Interviewer: What surface of the target does this nanobody cover?

Designer: Mainly one face of a helix near the end of the chain, where hydrophobic side chains sit among acids and amides. The target is a cysteine desulfurase from Schleiferilactobacillus, possibly just one domain of it. Every structure and outcome here is computed, and none is measured.

Interviewer: The target sequence is: MAIKPVAKVTGDSVSYKLSAGIKRYALMDVGFQETRAGNFQYDRSLSTEGPYSPSFRLKITIAKDFSGLQMTTTDVSGLRAVNIFQKKETQGAVEQYHFLIDNLIERDILEPVK

The starting nanobody is: QLQLVESGGGLVQPGGSLRLSCEASGFTLSSYYNYWYRQAPGKQRELVAFIPGRGKTGYADSVKGRFTISRDNAKNTVYLQMNSLRPEDTAIYYCVTVDIWRTSHRAYWGKGTPVTVSS

Both are numbered sequentially, with no antibody scheme. How do they meet?

Designer: The binder's Y35, Y37, V98 and A107 gather around target F99. In CDR1, Y33 hydrogen-bonds to target N103 and E106, and Y35 to target D102. Framework R45 forms a salt bridge with target E95. Each round is compared with the parent sequence, the best design up to that point.

Interviewer: What does the replacement R106->N in CDR3 do?

Designer: It ranks far lower than the parent sequence. Binder R106 only grazes target E49, yet with asparagine the nanobody cannot be placed reliably. So faint a contact doesn't explain so large a loss.

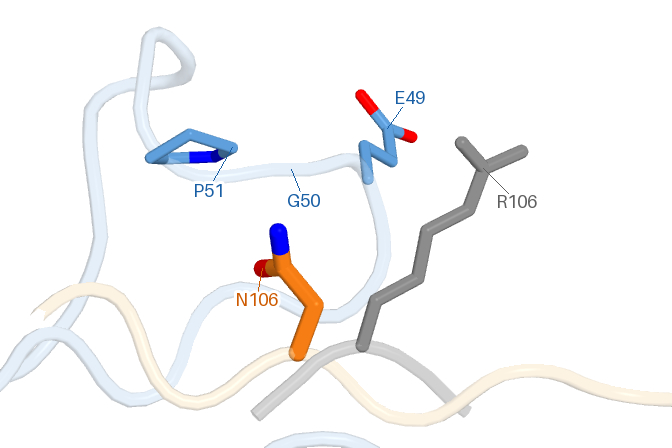
R106->N near target E49, G50 and P51, with the old side chain gray, the new one orange and target residues blue. Here and below, any dashes link polar atoms that lie close in one sampled model; the text goes by what most predictions agree on, which may be fewer bonds.

Interviewer: And G53->R, in CDR2?

Designer: That is predicted to boost binding, and it enters the parent sequence. Glycine has no lasting contact, whereas arginine lies against target E106, making a salt bridge and a backbone hydrogen bond. Pairing with that acid plausibly helps. CDR3 adjusts too, with the backbones of binder W101 and R102 now bonding to target R44.

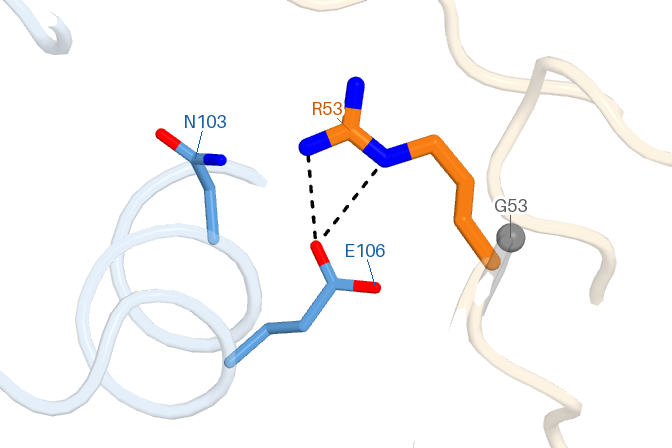
G53->R beside target N103 and E106.

Interviewer: What about Y33->H with Y35->L, in CDR1?

Designer: Predicted binding is greatly reduced. The tyrosines cover target F99, D102, N103 and E106 and hydrogen-bond to the polar ones, while the variant has no dependable binding position. The shorter side chains probably cannot reach those partners, though the two effects can't be separated.

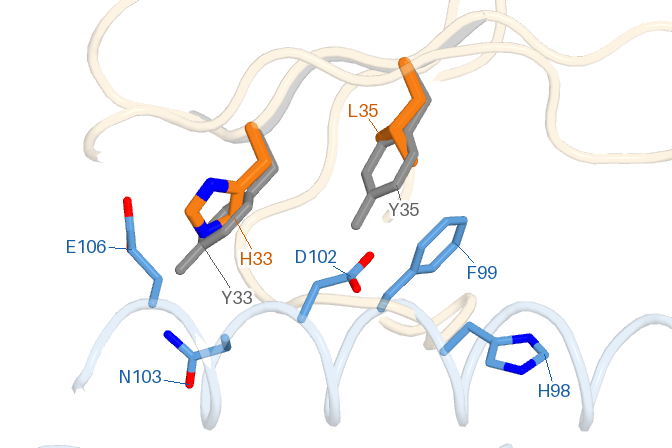
Y33->H and Y35->L, overlaid on the parent's pose, with target F99, D102, N103 and E106.

Interviewer: How does I100->P in CDR3 fare?

Designer: It scores far below the parent sequence. Isoleucine rests against target N103, and with proline no credible complex emerges. Proline restricts the backbone and lacks an amide hydrogen, so it may distort the loop just ahead of the residues that bond to target R44.

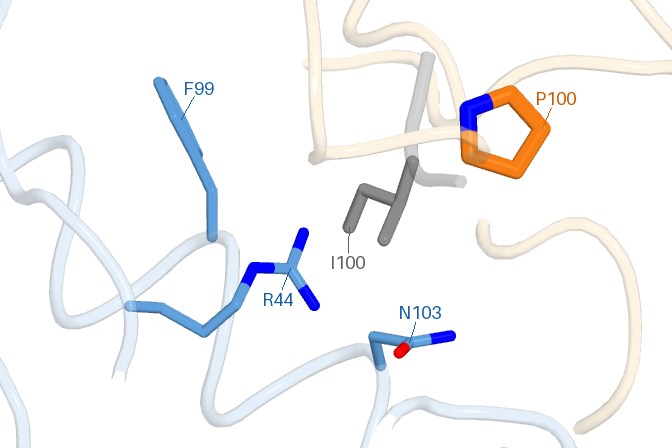
I100->P, overlaid on the parent's pose, with target R44, F99 and N103.

Interviewer: And I100->V at the same position?

Designer: It ranks lower. Valine still touches target N103, but the backbone bonds from binder R53 to target E106 and from binder W101 to target R44 disappear, and binder H105 rearranges its bonds. Being one carbon smaller may let the loops settle less favorably.

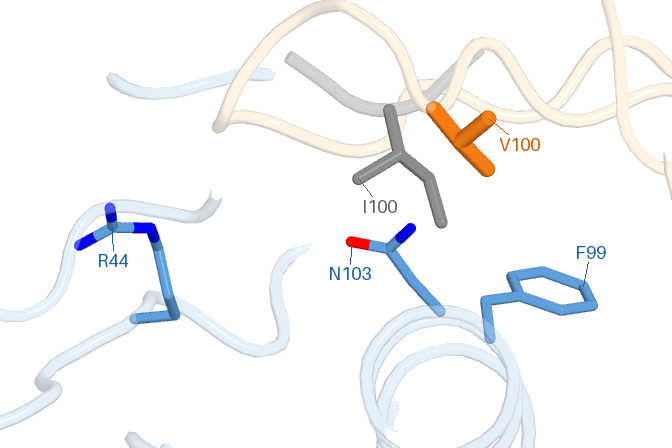
I100->V with target R44, F99 and N103.

Interviewer: Further along CDR3, what comes of S104->F?

Designer: Predicted binding is essentially unchanged, so serine stays. Both residues bond to target R44 through the backbone, which may be why the side chain matters little. The ring adds contact with target P51, to no evident benefit.

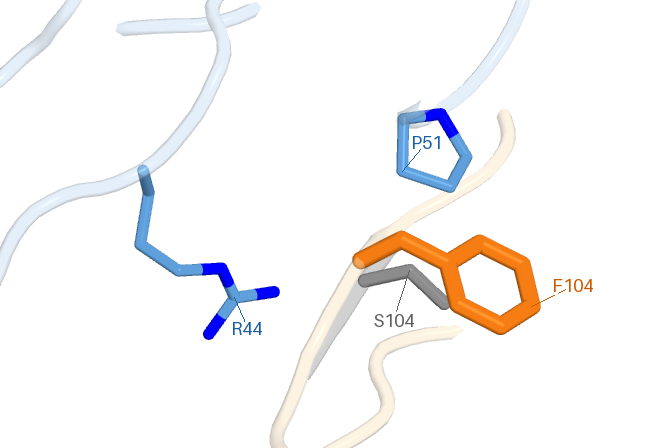
S104->F with target R44 and P51.

Interviewer: Suppose R53->K in CDR2 comes with R102->Y in CDR3.

Designer: The pair ranks far lower. In the parent sequence, R53 pairs with target E106, while R102 lies against target D29 and G31 and bonds through its backbone to target R44. The variant's placement is uncertain. Lysine keeps its charge and tyrosine removes one near an acid, but neither can be blamed alone.

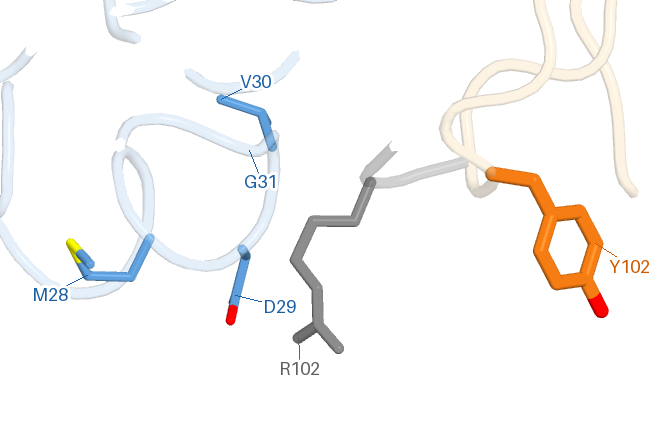
R102->Y, overlaid on the parent's pose, with target M28, D29, V30 and G31.

Interviewer: What about R102->N by itself?

Designer: It is expected to reduce affinity sharply, and no reliable arrangement is found. Asparagine could in principle keep the backbone bond to target R44, so I infer that arginine's side chain matters, perhaps for its reach and its positive charge near target D29.

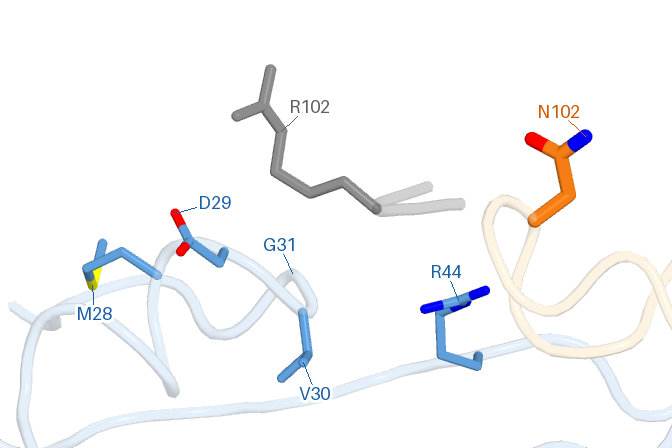
R102->N, overlaid on the parent's pose, with target D29, G31 and R44.

Interviewer: Back in CDR2, what does P52->L do?

Designer: It scores above the parent sequence and is carried forward. Proline hardly reaches target E106, whereas leucine contacts both D102 and E106, and binder R54 comes against E106 too. The larger side chain probably fills space along the carbon portions of those acids.

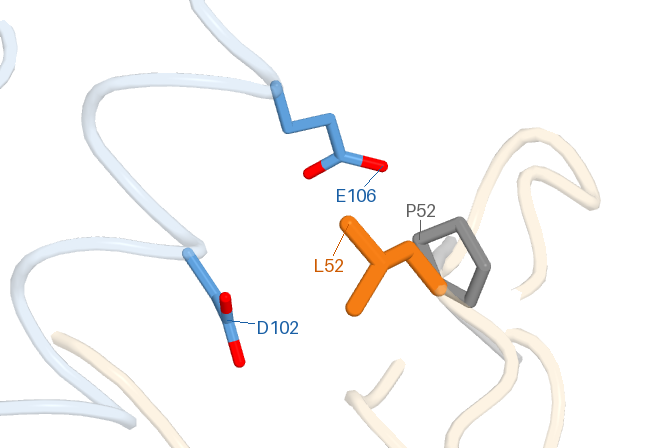
P52->L beside target D102 and E106.

Interviewer: And H105->L in CDR3?

Designer: It ranks about level, so the parent sequence stands. Histidine hydrogen-bonds to target Q96 and touches Q96 and L100, while leucine sits against target F99 and L100. A polar bond seems to be traded for hydrophobic contact of similar worth.

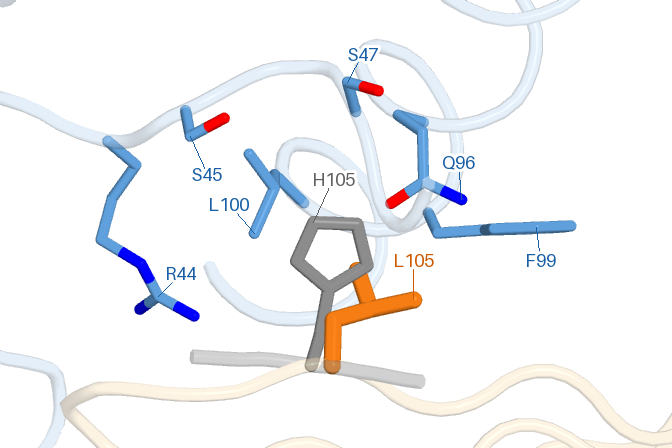
H105->L with target Q96, F99 and L100.

Interviewer: What happens with V98->F and R102->K, both in CDR3?

Designer: Together they are predicted to diminish binding severely. V98 touches target F99, and R102 now bonds to the backbone of target M28 as well as meeting D29 and R44. The variant finds no convincing position. Phenylalanine may crowd F99, or lysine may miss arginine's hydrogen bonding, or both.

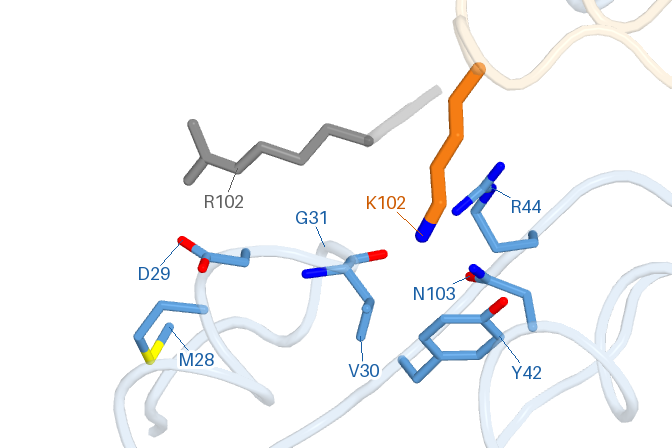
R102->K, overlaid on the parent's pose, with target M28, D29 and R44.

Interviewer: How about Y33->K in CDR1?

Designer: It scores far below the parent sequence. Lysine keeps a hydrogen bond to target N103 and swaps tyrosine's bond with E106 for a salt bridge. However, the ring's close fit against E106 is gone, as is that of binder R54. A complementary charge apparently cannot substitute for the aromatic surface.

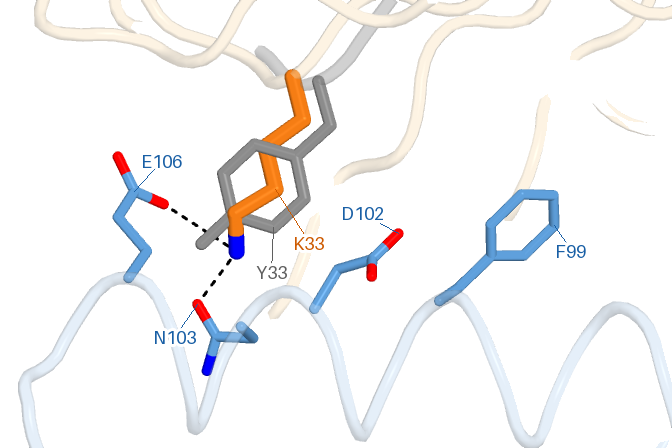
Y33->K with target F99, D102, N103 and E106.

Interviewer: What if W101->T is combined with H105->L in CDR3?

Designer: Predicted binding is improved, and both join the parent sequence. Threonine keeps tryptophan's backbone bond to target R44, and leucine gives up histidine's hydrogen bond to nestle against target Q96, F99 and L100. Binder K56 gains contact with target I105, and binder I100 reaches F99 as binder A107 leaves it. Since H105->L alone is neutral, the gain likely comes from the smaller residue at 101 or from the combination.

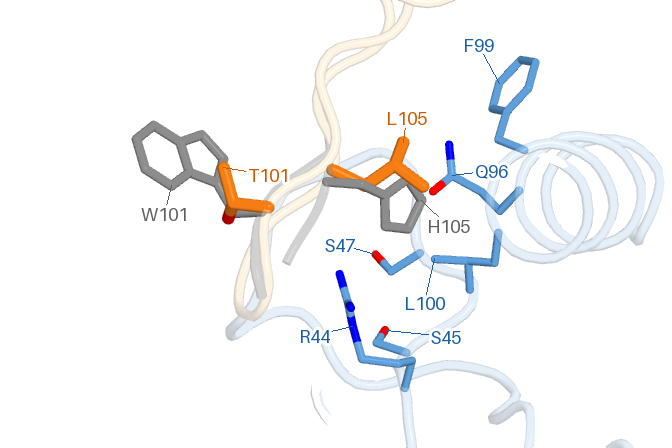
W101->T and H105->L with target R44, Q96, F99 and L100.

Interviewer: Where does R53->F in CDR2 land?

Designer: It ranks lower. Phenylalanine still leans on target E106, but without arginine's salt bridge or backbone bond. Binder Y33 also loses its bond to E106, and binder K56 leaves target I105. Binder R54 picks up a salt bridge to E106, which seemingly doesn't make up the difference.

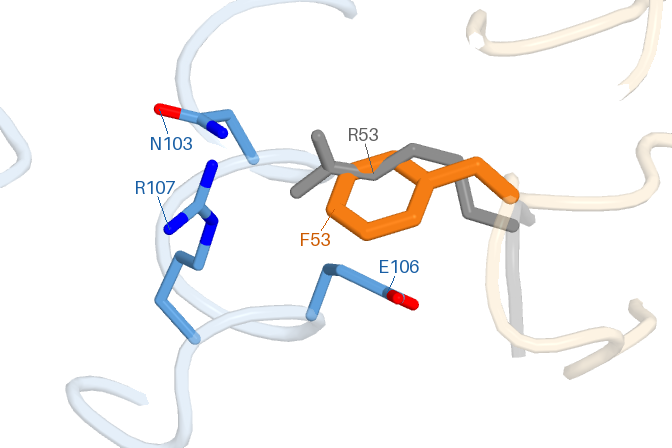
R53->F with target N103, E106 and R107.

Interviewer: And V98->M with I100->S, in CDR3?

Designer: That is expected to reduce affinity greatly, and the nanobody binds in a different orientation in the model. Methionine touches target E95 as well as valine's partner F99. Serine only brushes F99, where isoleucine covers target F99, L100 and N103. Losing that hydrophobic cover is a plausible cause, though methionine may contribute.

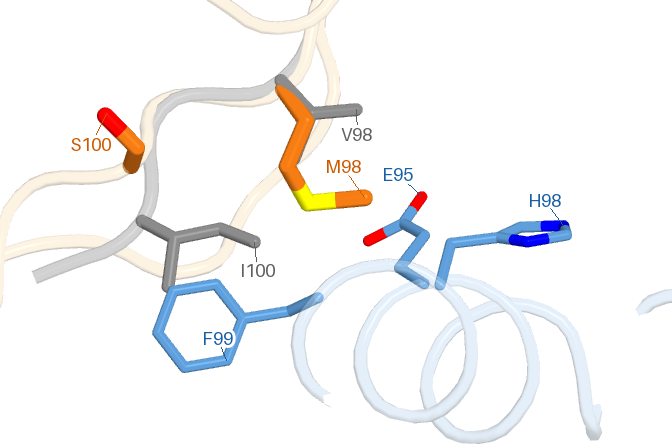
V98->M and I100->S, with the parent overlaid on the variant's pose, near target E95, H98 and F99.

Interviewer: What does L105->W do in that loop?

Designer: It ranks far lower. Tryptophan keeps contact with target Q96 but abandons F99 and L100 for target S47, T48, G50 and P51. It is probably too bulky for leucine's place against the helix, and touching other residues does not compensate.

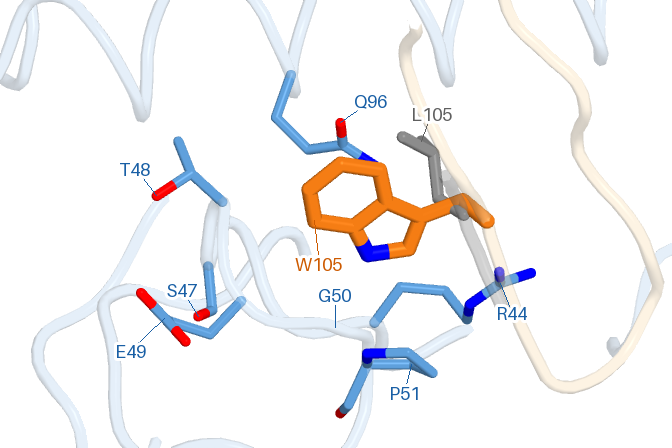
L105->W with target S47, T48, G50, P51 and Q96.

Interviewer: And L105->T?

Designer: Predicted binding is about the same, and leucine is retained. Threonine lets go of target Q96 and L100 but still meets F99 and adds a hydrogen bond to target R44, while binder A107 returns to F99. This position seems to accept polar or nonpolar residues of modest size.

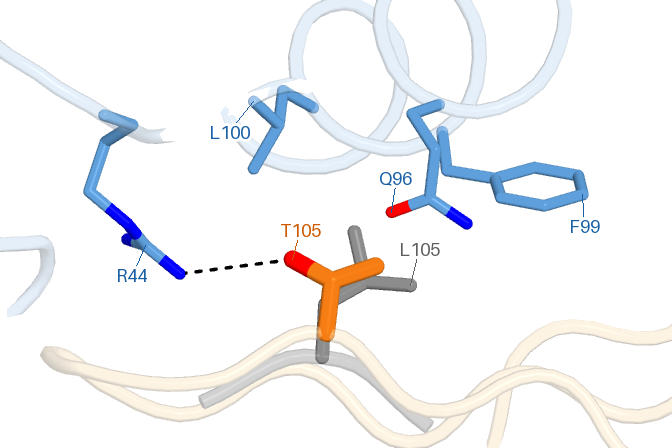
L105->T with target R44, Q96, F99 and L100.

Interviewer: In CDR1, what follows from Y33->S with Y35->V?

Designer: The variant scores far below the parent sequence. Both small residues touch target F99, and serine bonds to N103, but the tyrosines' bonds to target D102 and E106 vanish. The nanobody shifts, taking its Y37 off target E95 and F99 and bringing its E46 near the like-charged E95. It may be sliding into the space the rings leave.

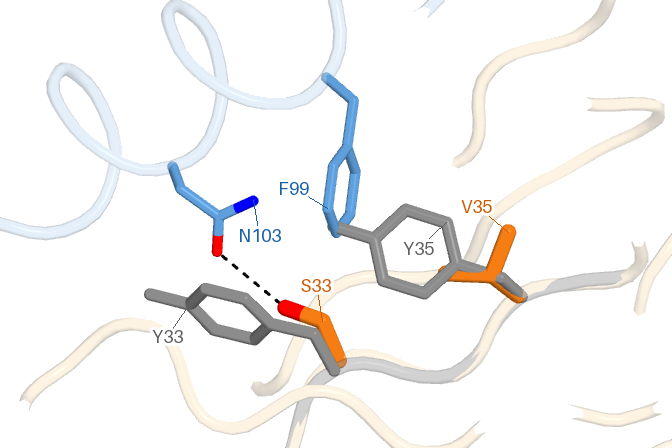
Y33->S and Y35->V, with the parent overlaid on the variant's pose, near target F99 and N103.

Interviewer: What about Y33->D alone?

Designer: It is predicted to diminish binding drastically. Tyrosine fits against target N103 and E106 and bonds to both, while the aspartate variant has no trustworthy placement. Besides removing the ring, it puts a negative charge near target D102 and E106, which probably repel it.

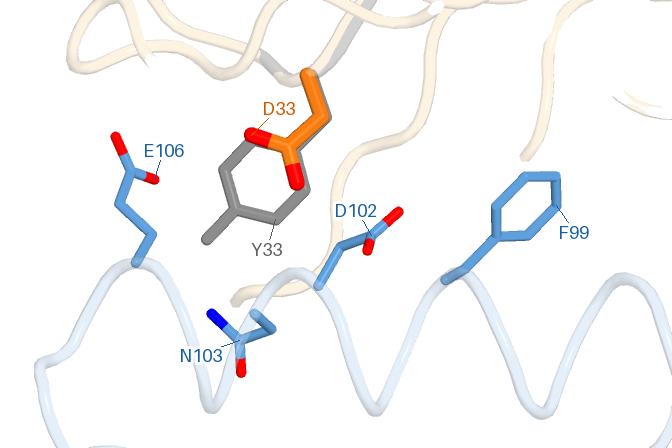
Y33->D, overlaid on the parent's pose, with target F99, D102, N103 and E106.

Interviewer: Which design comes out best overall?

Designer: The one carrying P52->L, G53->R, W101->T and H105->L. It ranks far higher than the start, and its interface is predicted with confidence.

Its sequence is: QLQLVESGGGLVQPGGSLRLSCEASGFTLSSYYNYWYRQAPGKQRELVAFILRRGKTGYADSVKGRFTISRDNAKNTVYLQMNSLRPEDTAIYYCVTVDITRTSLRAYWGKGTPVTVSS

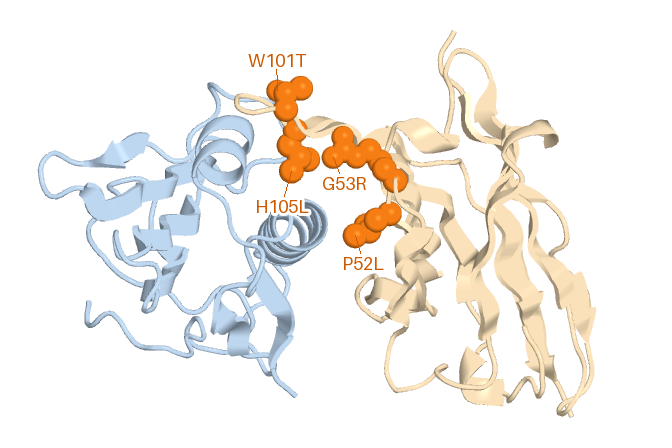
The whole final complex, with the target pale blue, the binder pale orange and side chains that differ from the start as orange spheres.

Interviewer: So what does this target want from a binder?

Designer: The predictions favor hydrophobic cover over target F99 and L100, with polar partners around it. Binder V98, I100 and L105 supply that cover with Y35 and Y37. Isoleucine is the best residue tried at 100, while 105 accepts leucine, histidine or threonine. In CDR1 they favor tyrosines, whose rings and hydroxyls suit target D102, N103 and E106, although Y35 is only ever changed together with Y33.

Around target E106, they favor leucine at binder position 52 and arginine at 53, with neighboring R54 forming a salt bridge to target D108. In CDR3, the backbones at 101, 102 and 104 hold target R44. The side chains at 101 and 104 have some freedom, but arginine is preferred at 102, and also at 106 for reasons the contacts leave unclear. Framework Q44, R45 and W109 cover target K88, Q91 and E95, though no replacement tests them.

What to avoid in the binder, by these predictions, is shrinking the CDR1 tyrosines, putting either charge at 33, placing proline or a smaller residue at 100, using something as bulky as tryptophan at 105, and giving up the arginines at 53, 102 and 106.